Scientist: The target is 5-carboxymethyl-2-hydroxymuconate isomerase from an Actinomycetes bacterium, possibly a single domain of it: MPHLTLEYTTNLVDFDVASALRRINQTVIDSGLFDEGDVKSRAVPLKEFLVGIKSEGRTFLHLTVAMSARGQGPESDMAKALGEVLVEALGSRRSYCTQACVEIVHVNTSTYVKRVLDRANV

The starting binder is a nanobody: EVQLVESGGGLVQAGGSLRLSCAASGSISNVFVMGWYRQAPGKQRVVVASIFANGGIYYSNSVKGRFTISRDNAKNTVYLQMNSLKPEDTAVYYCWLFQIGVGKYWGQGTQVTVSS

The two are predicted to dock like this:
Amino acid sequence: MPHLTLEYTTNLVDFDVASALRRINQTVIDSGLFDEGDVKSRAVPLKEFLVGIKSEGRTFLHLTVAMSARGQGPESDMAKALGEVLVEALGSRRSYCTQACVEIVHVNTSTYVKRVLDRANV
Amino acid sequence: EVQLVESGGGLVQAGGSLRLSCAASGSISNVFVMGWYRQAPGKQRVVVASIFANGGIYYSNSVKGRFTISRDNAKNTVYLQMNSLKPEDTAVYYCWLFQIGVGKYWGQGTQVTVSS
């Protein structure tokens, strides 16, 4: 771990999801809190979504970072940095009001398992 | 461009102390994190301590309670106070800085040697 999930509304026109994931991963790696190969992200397009009770002119992103605890200070700073990354990834050409949200959640390490399987052929 | 210059390394007996300094100069803006990595002979470079833009601090488990990271914003300088040094702390210590939207910078490294 960490595991990152970027949920985004499909009404985000011209949103380069692959570039966003790369920038997100780079920021997490460059925090120095995790090994590069352990940082795993995925994007989930939201076709059905609602912001408040209005169906038009609204979009959002929600980045969840599931990780082992690193302390409130470093976690708060990382969440703020990732918020800046999301804003940069959205660019200046926004047709709708957009909310970019970041949340850190803690994984119970006693119930988390990772197995690393090397390539069978060399 | 940013330049990082480390100082304060040297030879010390086990149980002793050293203080490392890292002065940053150049185009310093939007710093996310500064800190220290170390690389022991034949090993990978690993994090020692980090200090974040808003004052959050992280220590690796191997140095927690023995090392203290601090920053002087007026001098753009980060420090690493290393107490209760052990032979396994022997490494080249690298200062490191990451700027959002720009990239990561490394110092040249300073040798710390802890004799038993």
């Amino acid at each position: 771990m960490p595991h990152l999930t970027l949920e985004y509304t499909t009404n985000l026109v011209d949103f380069d999801v692959a570039s966003a994931l790369r920038r997100i991963n780079q920021t997490v790696i460059d925090s120095g809190l995790f090994d590069e190969g352990d940082v795993k992200s995925r994007a989930v397009p939201l076709k059905e979504f609602l912001v408040g009770i209005k169906s038009e002119g609204r979009t959002f992103l929600h980045l969840t970072v599931a990780m082992s605890a690193r302390g409130q200070g470093p976690e708060s700073d990382m969440a703020k940095a990732l918020g800046e990354v999301l804003v940069e990834a959205l660019g200046s050409r926004r047709s709708y009001c957009t909310q970019a949200c970041v949340e850190i959640v803690h994984v119970n390490t006693s119930t988390y398992v990772k197995r690393v399987l090397d390539r069978a052929n060399v | 461009e940013v330049q990082l210059v480390e100082s304060g390394g040297g030879l010390v007996q086990a149980g002793g102390s050293l203080r490392l300094s890292c002065a940053a100069s150049g185009s310093i803006s939007n710093v996310f994190v500064m800190g220290w990595y170390r690389q022991a002979p034949g090993k990978q470079r690993v994090v020692v301590a980090s200090i974040f833009a808003n004052g959050g601090i992280y220590y690796s488990n191997s140095v927690k309670g023995r090392f203290t990271i601090s920053r002087d914003n007026a001098k753009n300088t980060v420090y690493l106070q290393m107490n209760s040094l052990k032979p396994e702390d022997t490494a080249v210590y690298y200062c490191w800085l990451f700027q959002i939207g720009v990239g990561k910078y490394w110092g040249q490294g300073t040798q710390v040697t802890v004799s038993s």

How does it sit?

Colleague: Every structure and binding outcome here comes from computation on predicted interfaces, not from measurement. Numbering runs sequentially along each chain, without an antibody scheme.

The nanobody lies across two target helices and their adjoining loops. In CDR1, Phe32 rests against target Ser31, Asp77, Met78 and Ala81. In CDR2, Phe52 and Tyr58 meet target Leu33, while Asn54 hydrogen-bonds to target Asp77. In CDR3, Trp96, Phe98 and Lys104 gather around target Asp30, and Ile100 reaches target Ala81 and Glu84.

Scientist: What happens with Gly56→Val in the binder?

Colleague: Gly56 grazes target Gly73, Pro74 and Asp77. The modelled interface deteriorates sharply, and no reliable pose emerges. A branched side chain probably crowds the target here.

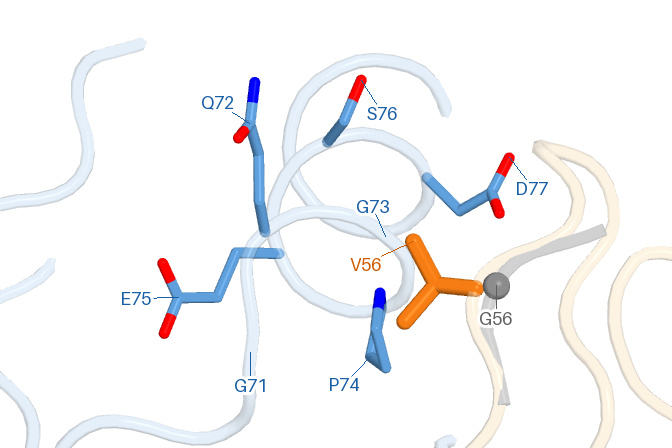
Gly56→Val overlaid on the earlier pose near target Gly73, Pro74 and Asp77, with the old residue gray, the new one orange and target residues blue. Each close-up shows one of several predicted models, with close polar atoms joined by dashes; only those that persist from model to model count as bonds in the text.

Scientist: And Asn30→Asp/Val33→Tyr?

Colleague: Binder Asn30 hydrogen-bonds to target Glu84, and Val33 brushes target Asp30 and Ser31. The modelled interface deteriorates badly, leaving the placement uncertain. Aspartate might repel Glu84, or tyrosine might be too large.

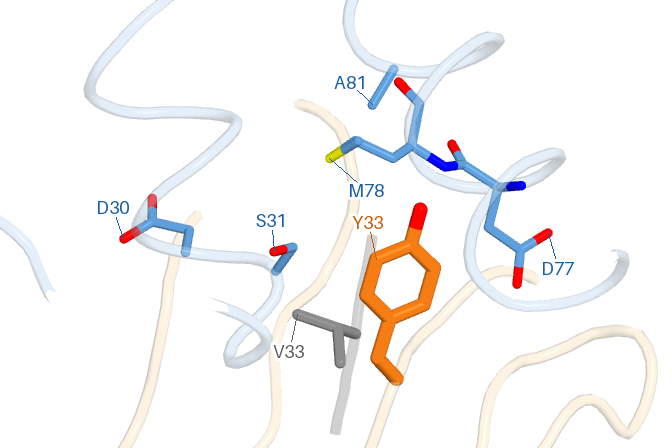
Val33→Tyr near target Asp30, Ser31 and Met78.

Scientist: What about Ser50→Tyr/Phe98→Ile?

Colleague: Ser50 just reaches target Ser31, while Phe98 lies against target Thr27 and Asp30. There is a large deterioration in the modelled interface, with no dependable pose. The pair may add bulk where space is short while removing a useful ring.

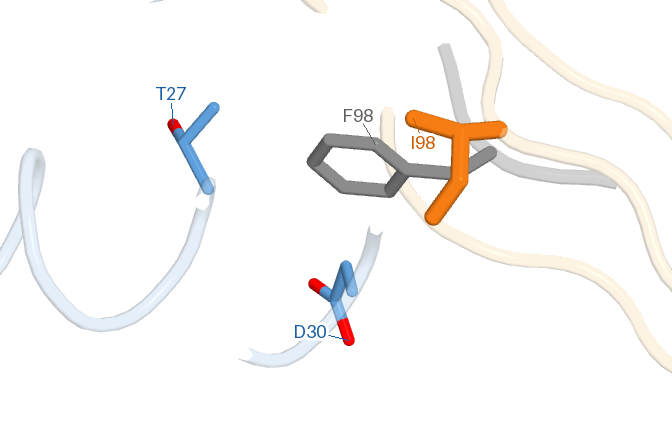
Phe98→Ile overlaid on the earlier pose beside target Thr27 and Asp30.

Scientist: How does Phe32→Leu/Phe52→Tyr fare?

Colleague: Phe32 spans both target helices, and Phe52 contacts target Leu33, Pro74 and Asp77. The modelled interface deteriorates steeply. Without a trustworthy pose, I can only suggest that leucine underfills its site or the added hydroxyl fits poorly.

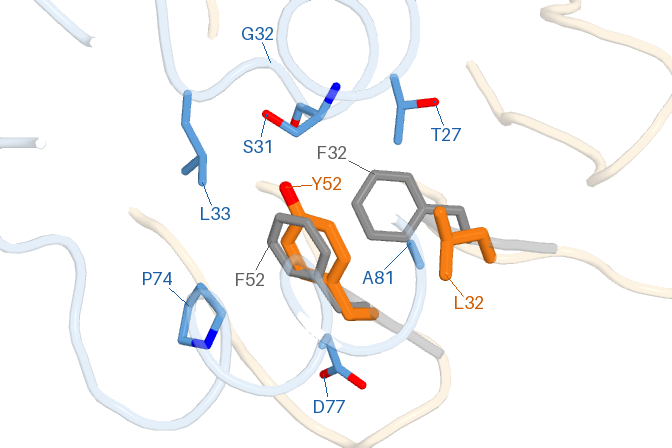
Phe32→Leu/Phe52→Tyr overlaid on the earlier pose near target Ser31, Leu33, Pro74 and Asp77.

Scientist: What does Phe52→Glu/Ile100→Thr do?

Colleague: It replaces that same ring on target Leu33 and Pro74, and the isoleucine against target Ala81 and Glu84. The modelled interface deteriorates greatly, and the binder has no clear placement. Both changes shed nonpolar surface, and glutamate may also repel target Asp77.

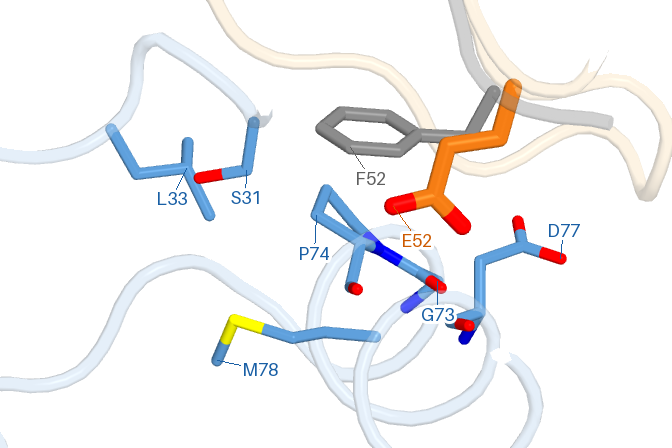
Phe52→Glu overlaid on the earlier pose near target Leu33, Pro74 and Asp77.

Scientist: And Asn30→Leu/Ala53→Ser?

Colleague: Asn30 bonds to target Glu84, and Ala53 lightly contacts target Asp77. The modelled interface deteriorates, with no reliable pose, so the starting design remains the current lead. Leucine's side chain cannot hydrogen-bond, which may contribute.

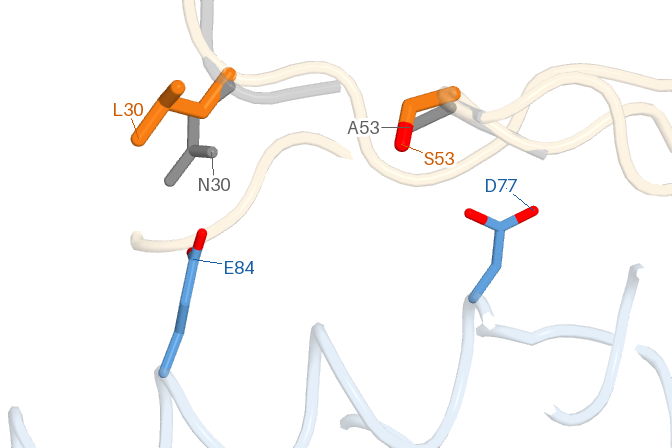
Asn30→Leu/Ala53→Ser overlaid on the earlier pose with target Asp77 and Glu84.

Scientist: What about Asn54→Thr/Gly101→Leu?

Colleague: Asn54 bonds to target Asp77 through its backbone and side chain, while Gly101 has no consistent partner. The modelled interface improves, making this the current lead. Thr54 preserves the bonding, and Leu101 reaches target Val85 and Glu88. Extra hydrophobic coverage of that helix is a plausible reason, though neither change is isolated.

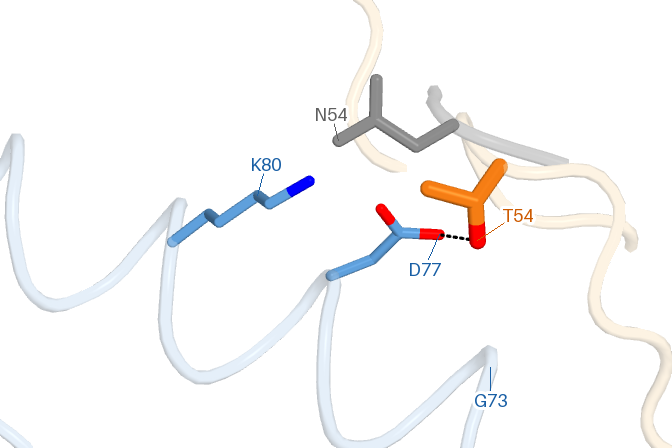
Asn54→Thr near target Gly73, Asp77 and Lys80.

Scientist: From there, how does Thr54→Ser/Gly56→Ser fare?

Colleague: Thr54 bonds to and leans on target Asp77, while Gly56 skims target Gly73 and Pro74. The modelled interface improves, and both serines are carried forward. Ser54 keeps the hydrogen bonding but not the packing. Ser56 fits against Gly73 and Pro74, bonding to the Gly73 backbone and to Asp77, although binder Ala53 loses a backbone bond to Asp77. Small hydroxyl side chains seem to suit the cramped surroundings of this carboxylate.

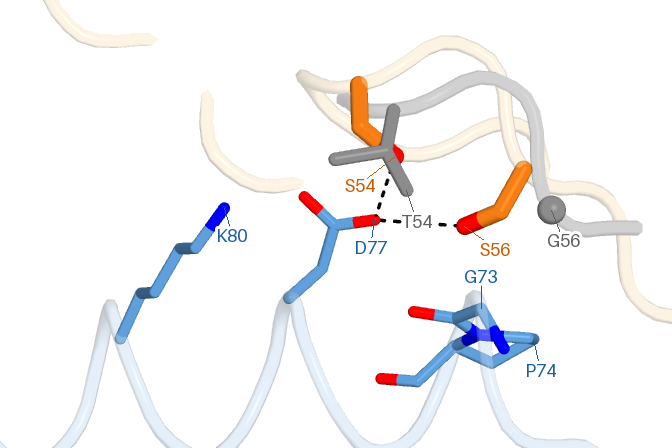
Thr54→Ser/Gly56→Ser near target Gly73, Pro74 and Asp77.

Scientist: What happens with Asn30→Ser/Ser54→Glu?

Colleague: Asn30 can bond to target Glu84, and Ser54 bonds to target Asp77. The modelled interface deteriorates severely, with no convincing pose. I suspect repulsion between the new glutamate and Asp77, but the change at binder position 30 could contribute.

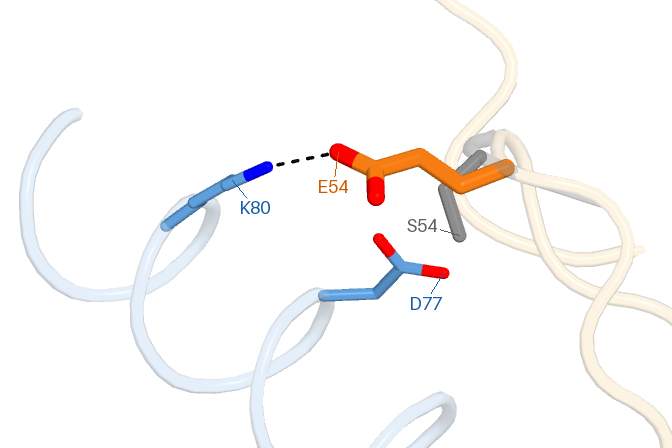
Ser54→Glu beside target Asp77 and Lys80.

Scientist: And Ile100→Leu alone?

Colleague: Ile100 sits against target Ala81 and Glu84. With leucine the modelled interface improves, and the change joins the current lead. Its partners are the same, while binder Val47 loses contact with target Gly32, so the contacts don't explain the gain. Leucine's branching may simply fit the helix better.

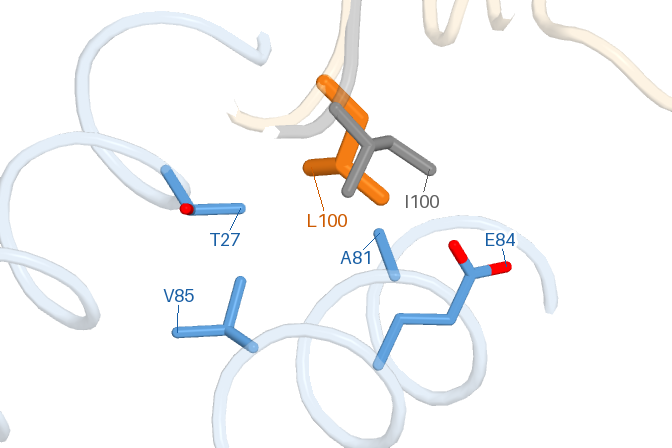
Ile100→Leu near target Ala81, Glu84 and Val85.

Scientist: What does Ser54→Gly/Leu101→Arg do?

Colleague: Ser54 bonds to target Asp77, and Leu101 covers target Val85 and Glu88. The modelled interface deteriorates sharply. Arg101 forms salt bridges with target Glu84 and Glu88 but leaves Val85. Gly54 keeps only the backbone bond, and binder Phe32 loses contact with Asp77. Exposed salt bridges compete with water and may not repay those losses.

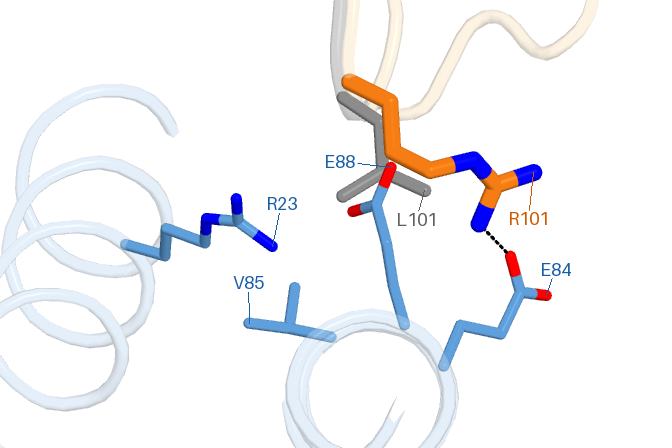
Leu101→Arg near target Glu84, Val85 and Glu88.

Scientist: How about Phe98→Trp?

Colleague: Phe98 rests on target Thr27 and Asp30. This single change makes the modelled interface deteriorate greatly. Tryptophan keeps those partners and adds target Ser31, but binder Ser54 loses its backbone bond to target Asp77. The larger ring may shift the nanobody enough to disturb CDR2.

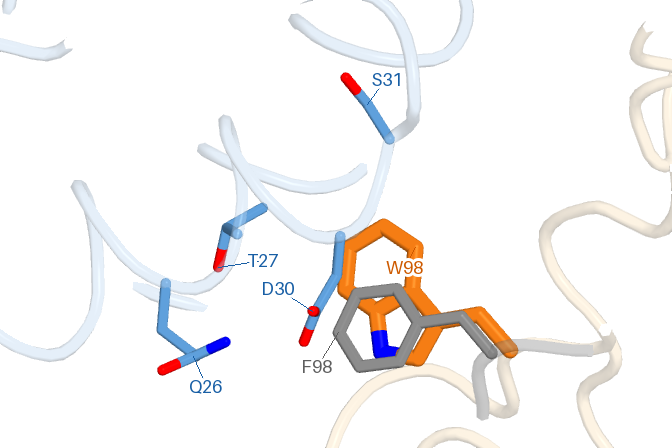
Phe98→Trp near target Thr27, Asp30 and Ser31.

Scientist: And Ser56→Gly?

Colleague: Ser56 touches target Pro74 and bonds to target Gly73 and Asp77. The modelled interface is essentially unchanged, and the current lead keeps serine. Glycine only grazes those residues, while binder Asn30 picks up its intermittent bond to target Glu84. Ser56's bonds therefore look dispensable, hinting that Ser54 mattered more when the serines arrived together.

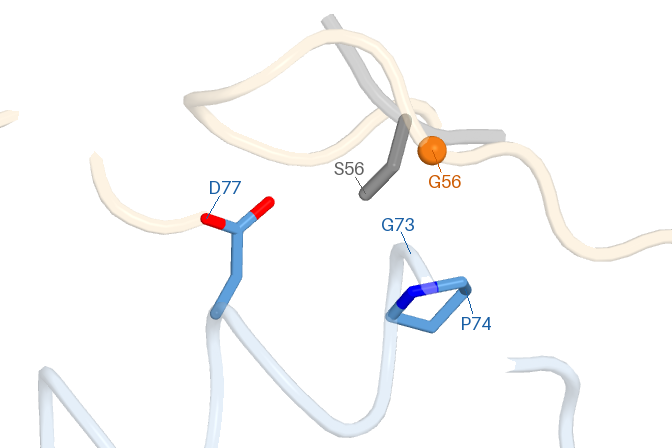
Ser56→Gly beside target Gly73, Pro74 and Asp77.

Scientist: How does the variant Ser54→Asn/Leu100→Val fare?

Colleague: Ser54 engages target Asp77, and Leu100 meets target Ala81 and Glu84. The modelled interface deteriorates. Both positions keep their partners, and Asn54 adds a bond to the target Gly73 backbone. Binder Asn30 and Ala53 gain bonds to Glu84 and Asp77 respectively, while binder Ser56 loses its bond to Asp77. The contacts give no clear explanation, though valine may be too short to pack as closely.

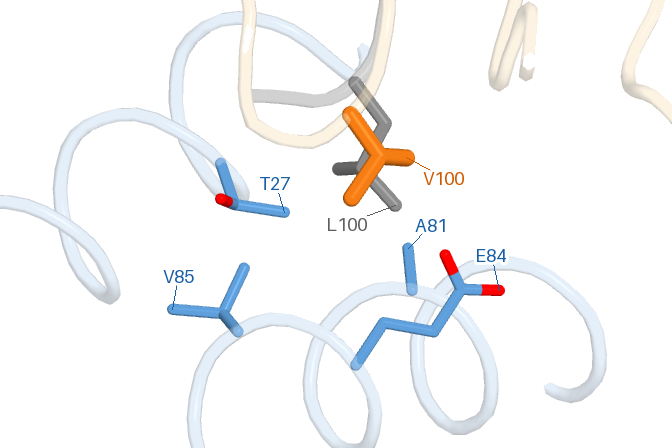
Leu100→Val near target Ala81, Glu84 and Val85.

Scientist: What about Val33→Leu/Tyr58→Glu?

Colleague: In the current lead, Val33 rests on target Ser31, and Tyr58 on target Leu33 and Arg70. The modelled interface deteriorates badly, with no dependable pose. Any attraction between glutamate and Arg70 may fail to replace the ring's packing, or leucine may crowd Ser31.

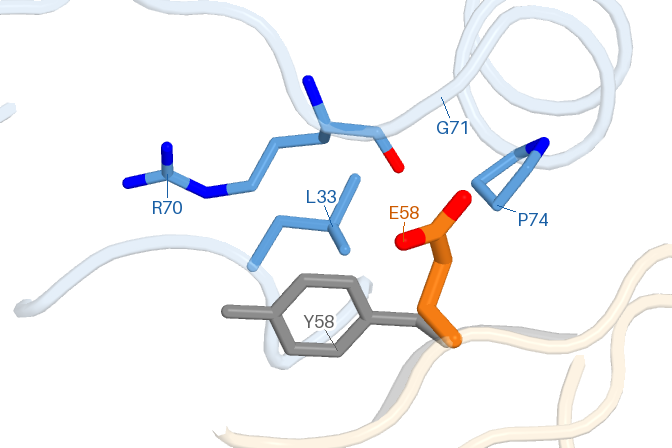
Tyr58→Glu overlaid on the earlier pose near target Leu33 and Arg70.

Scientist: And Phe52→Asp/Lys104→Phe?

Colleague: Phe52 contacts target Leu33, Pro74 and Asp77, while Lys104 forms a salt bridge with target Asp30. The modelled interface deteriorates steeply, and the placement is uncertain. Losing the ring, losing the salt bridge or bringing an acid near Asp77 could each be responsible.

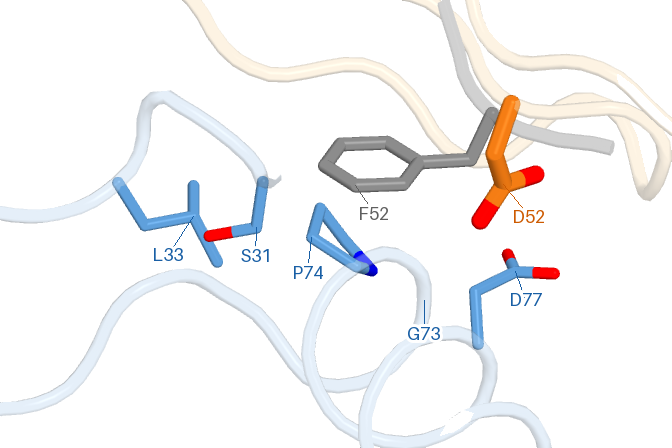
Phe52→Asp overlaid on the earlier pose near target Leu33, Pro74 and Asp77.

Scientist: What happens with Ile57→Leu/Leu100→Arg?

Colleague: Ile57 skims target Pro74, and Leu100 lies against target Ala81 and Glu84. The modelled interface shows a large deterioration. Leu57 still just brushes Pro74. Arg100 forms a salt bridge with Glu84 but gives up Ala81, and binder Ser54 loses its backbone bond to target Asp77. Nonpolar fit probably matters more here than charge pairing.

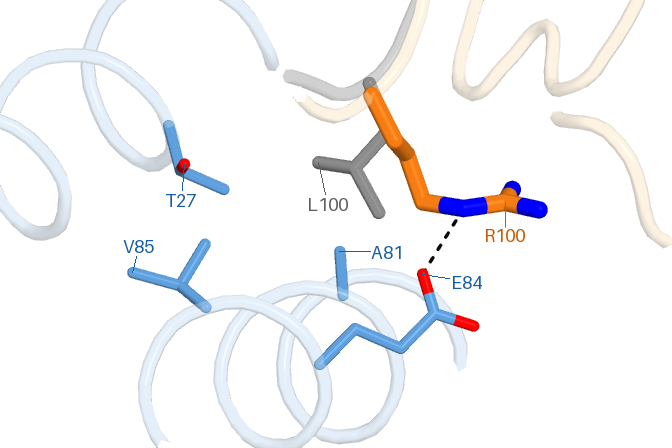
Leu100→Arg near target Ala81, Glu84 and Val85.

Scientist: Which design comes out best overall?

Colleague: The one carrying Asn54→Ser/Gly56→Ser/Ile100→Leu/Gly101→Leu: EVQLVESGGGLVQAGGSLRLSCAASGSISNVFVMGWYRQAPGKQRVVVASIFASGSIYYSNSVKGRFTISRDNAKNTVYLQMNSLKPEDTAVYYCWLFQLLVGKYWGQGTQVTVSS

Its modelled interface improves greatly on the starting one, although confidence in that interface is only moderate.

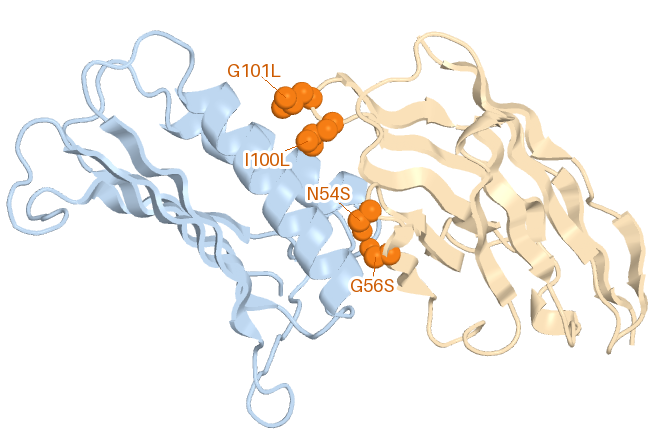
The whole final complex, with the target pale blue, the binder pale orange and side chains that differ from the start as orange spheres.

Scientist: So what does this target want from a binder?

Colleague: The predictions favor keeping the binder's aromatic core: Phe32 between the helices, Phe52 and Tyr58 around target Leu33, and Trp96 and Phe98 by target Asp30, which pairs with binder Lys104. Of these, only Phe98 is changed alone, and Trp96 is supported by its contacts only.

Around that core, they favor a small hydrogen-bond donor such as serine at binder position 54, facing target Asp77, and serine or glycine at 56. Leucine is preferred at binder position 100, against target Ala81 and Glu84, and probably at 101, against target Val85 and Glu88.

They argue directly against valine at binder position 56 and tryptophan at 98. From paired changes, they also caution against acids at 52, 54 and 58, extra bulk at 33, and arginine at 100 or 101. Although this target surface is acidic, the predictions favor close nonpolar packing and small polar side chains over added salt bridges.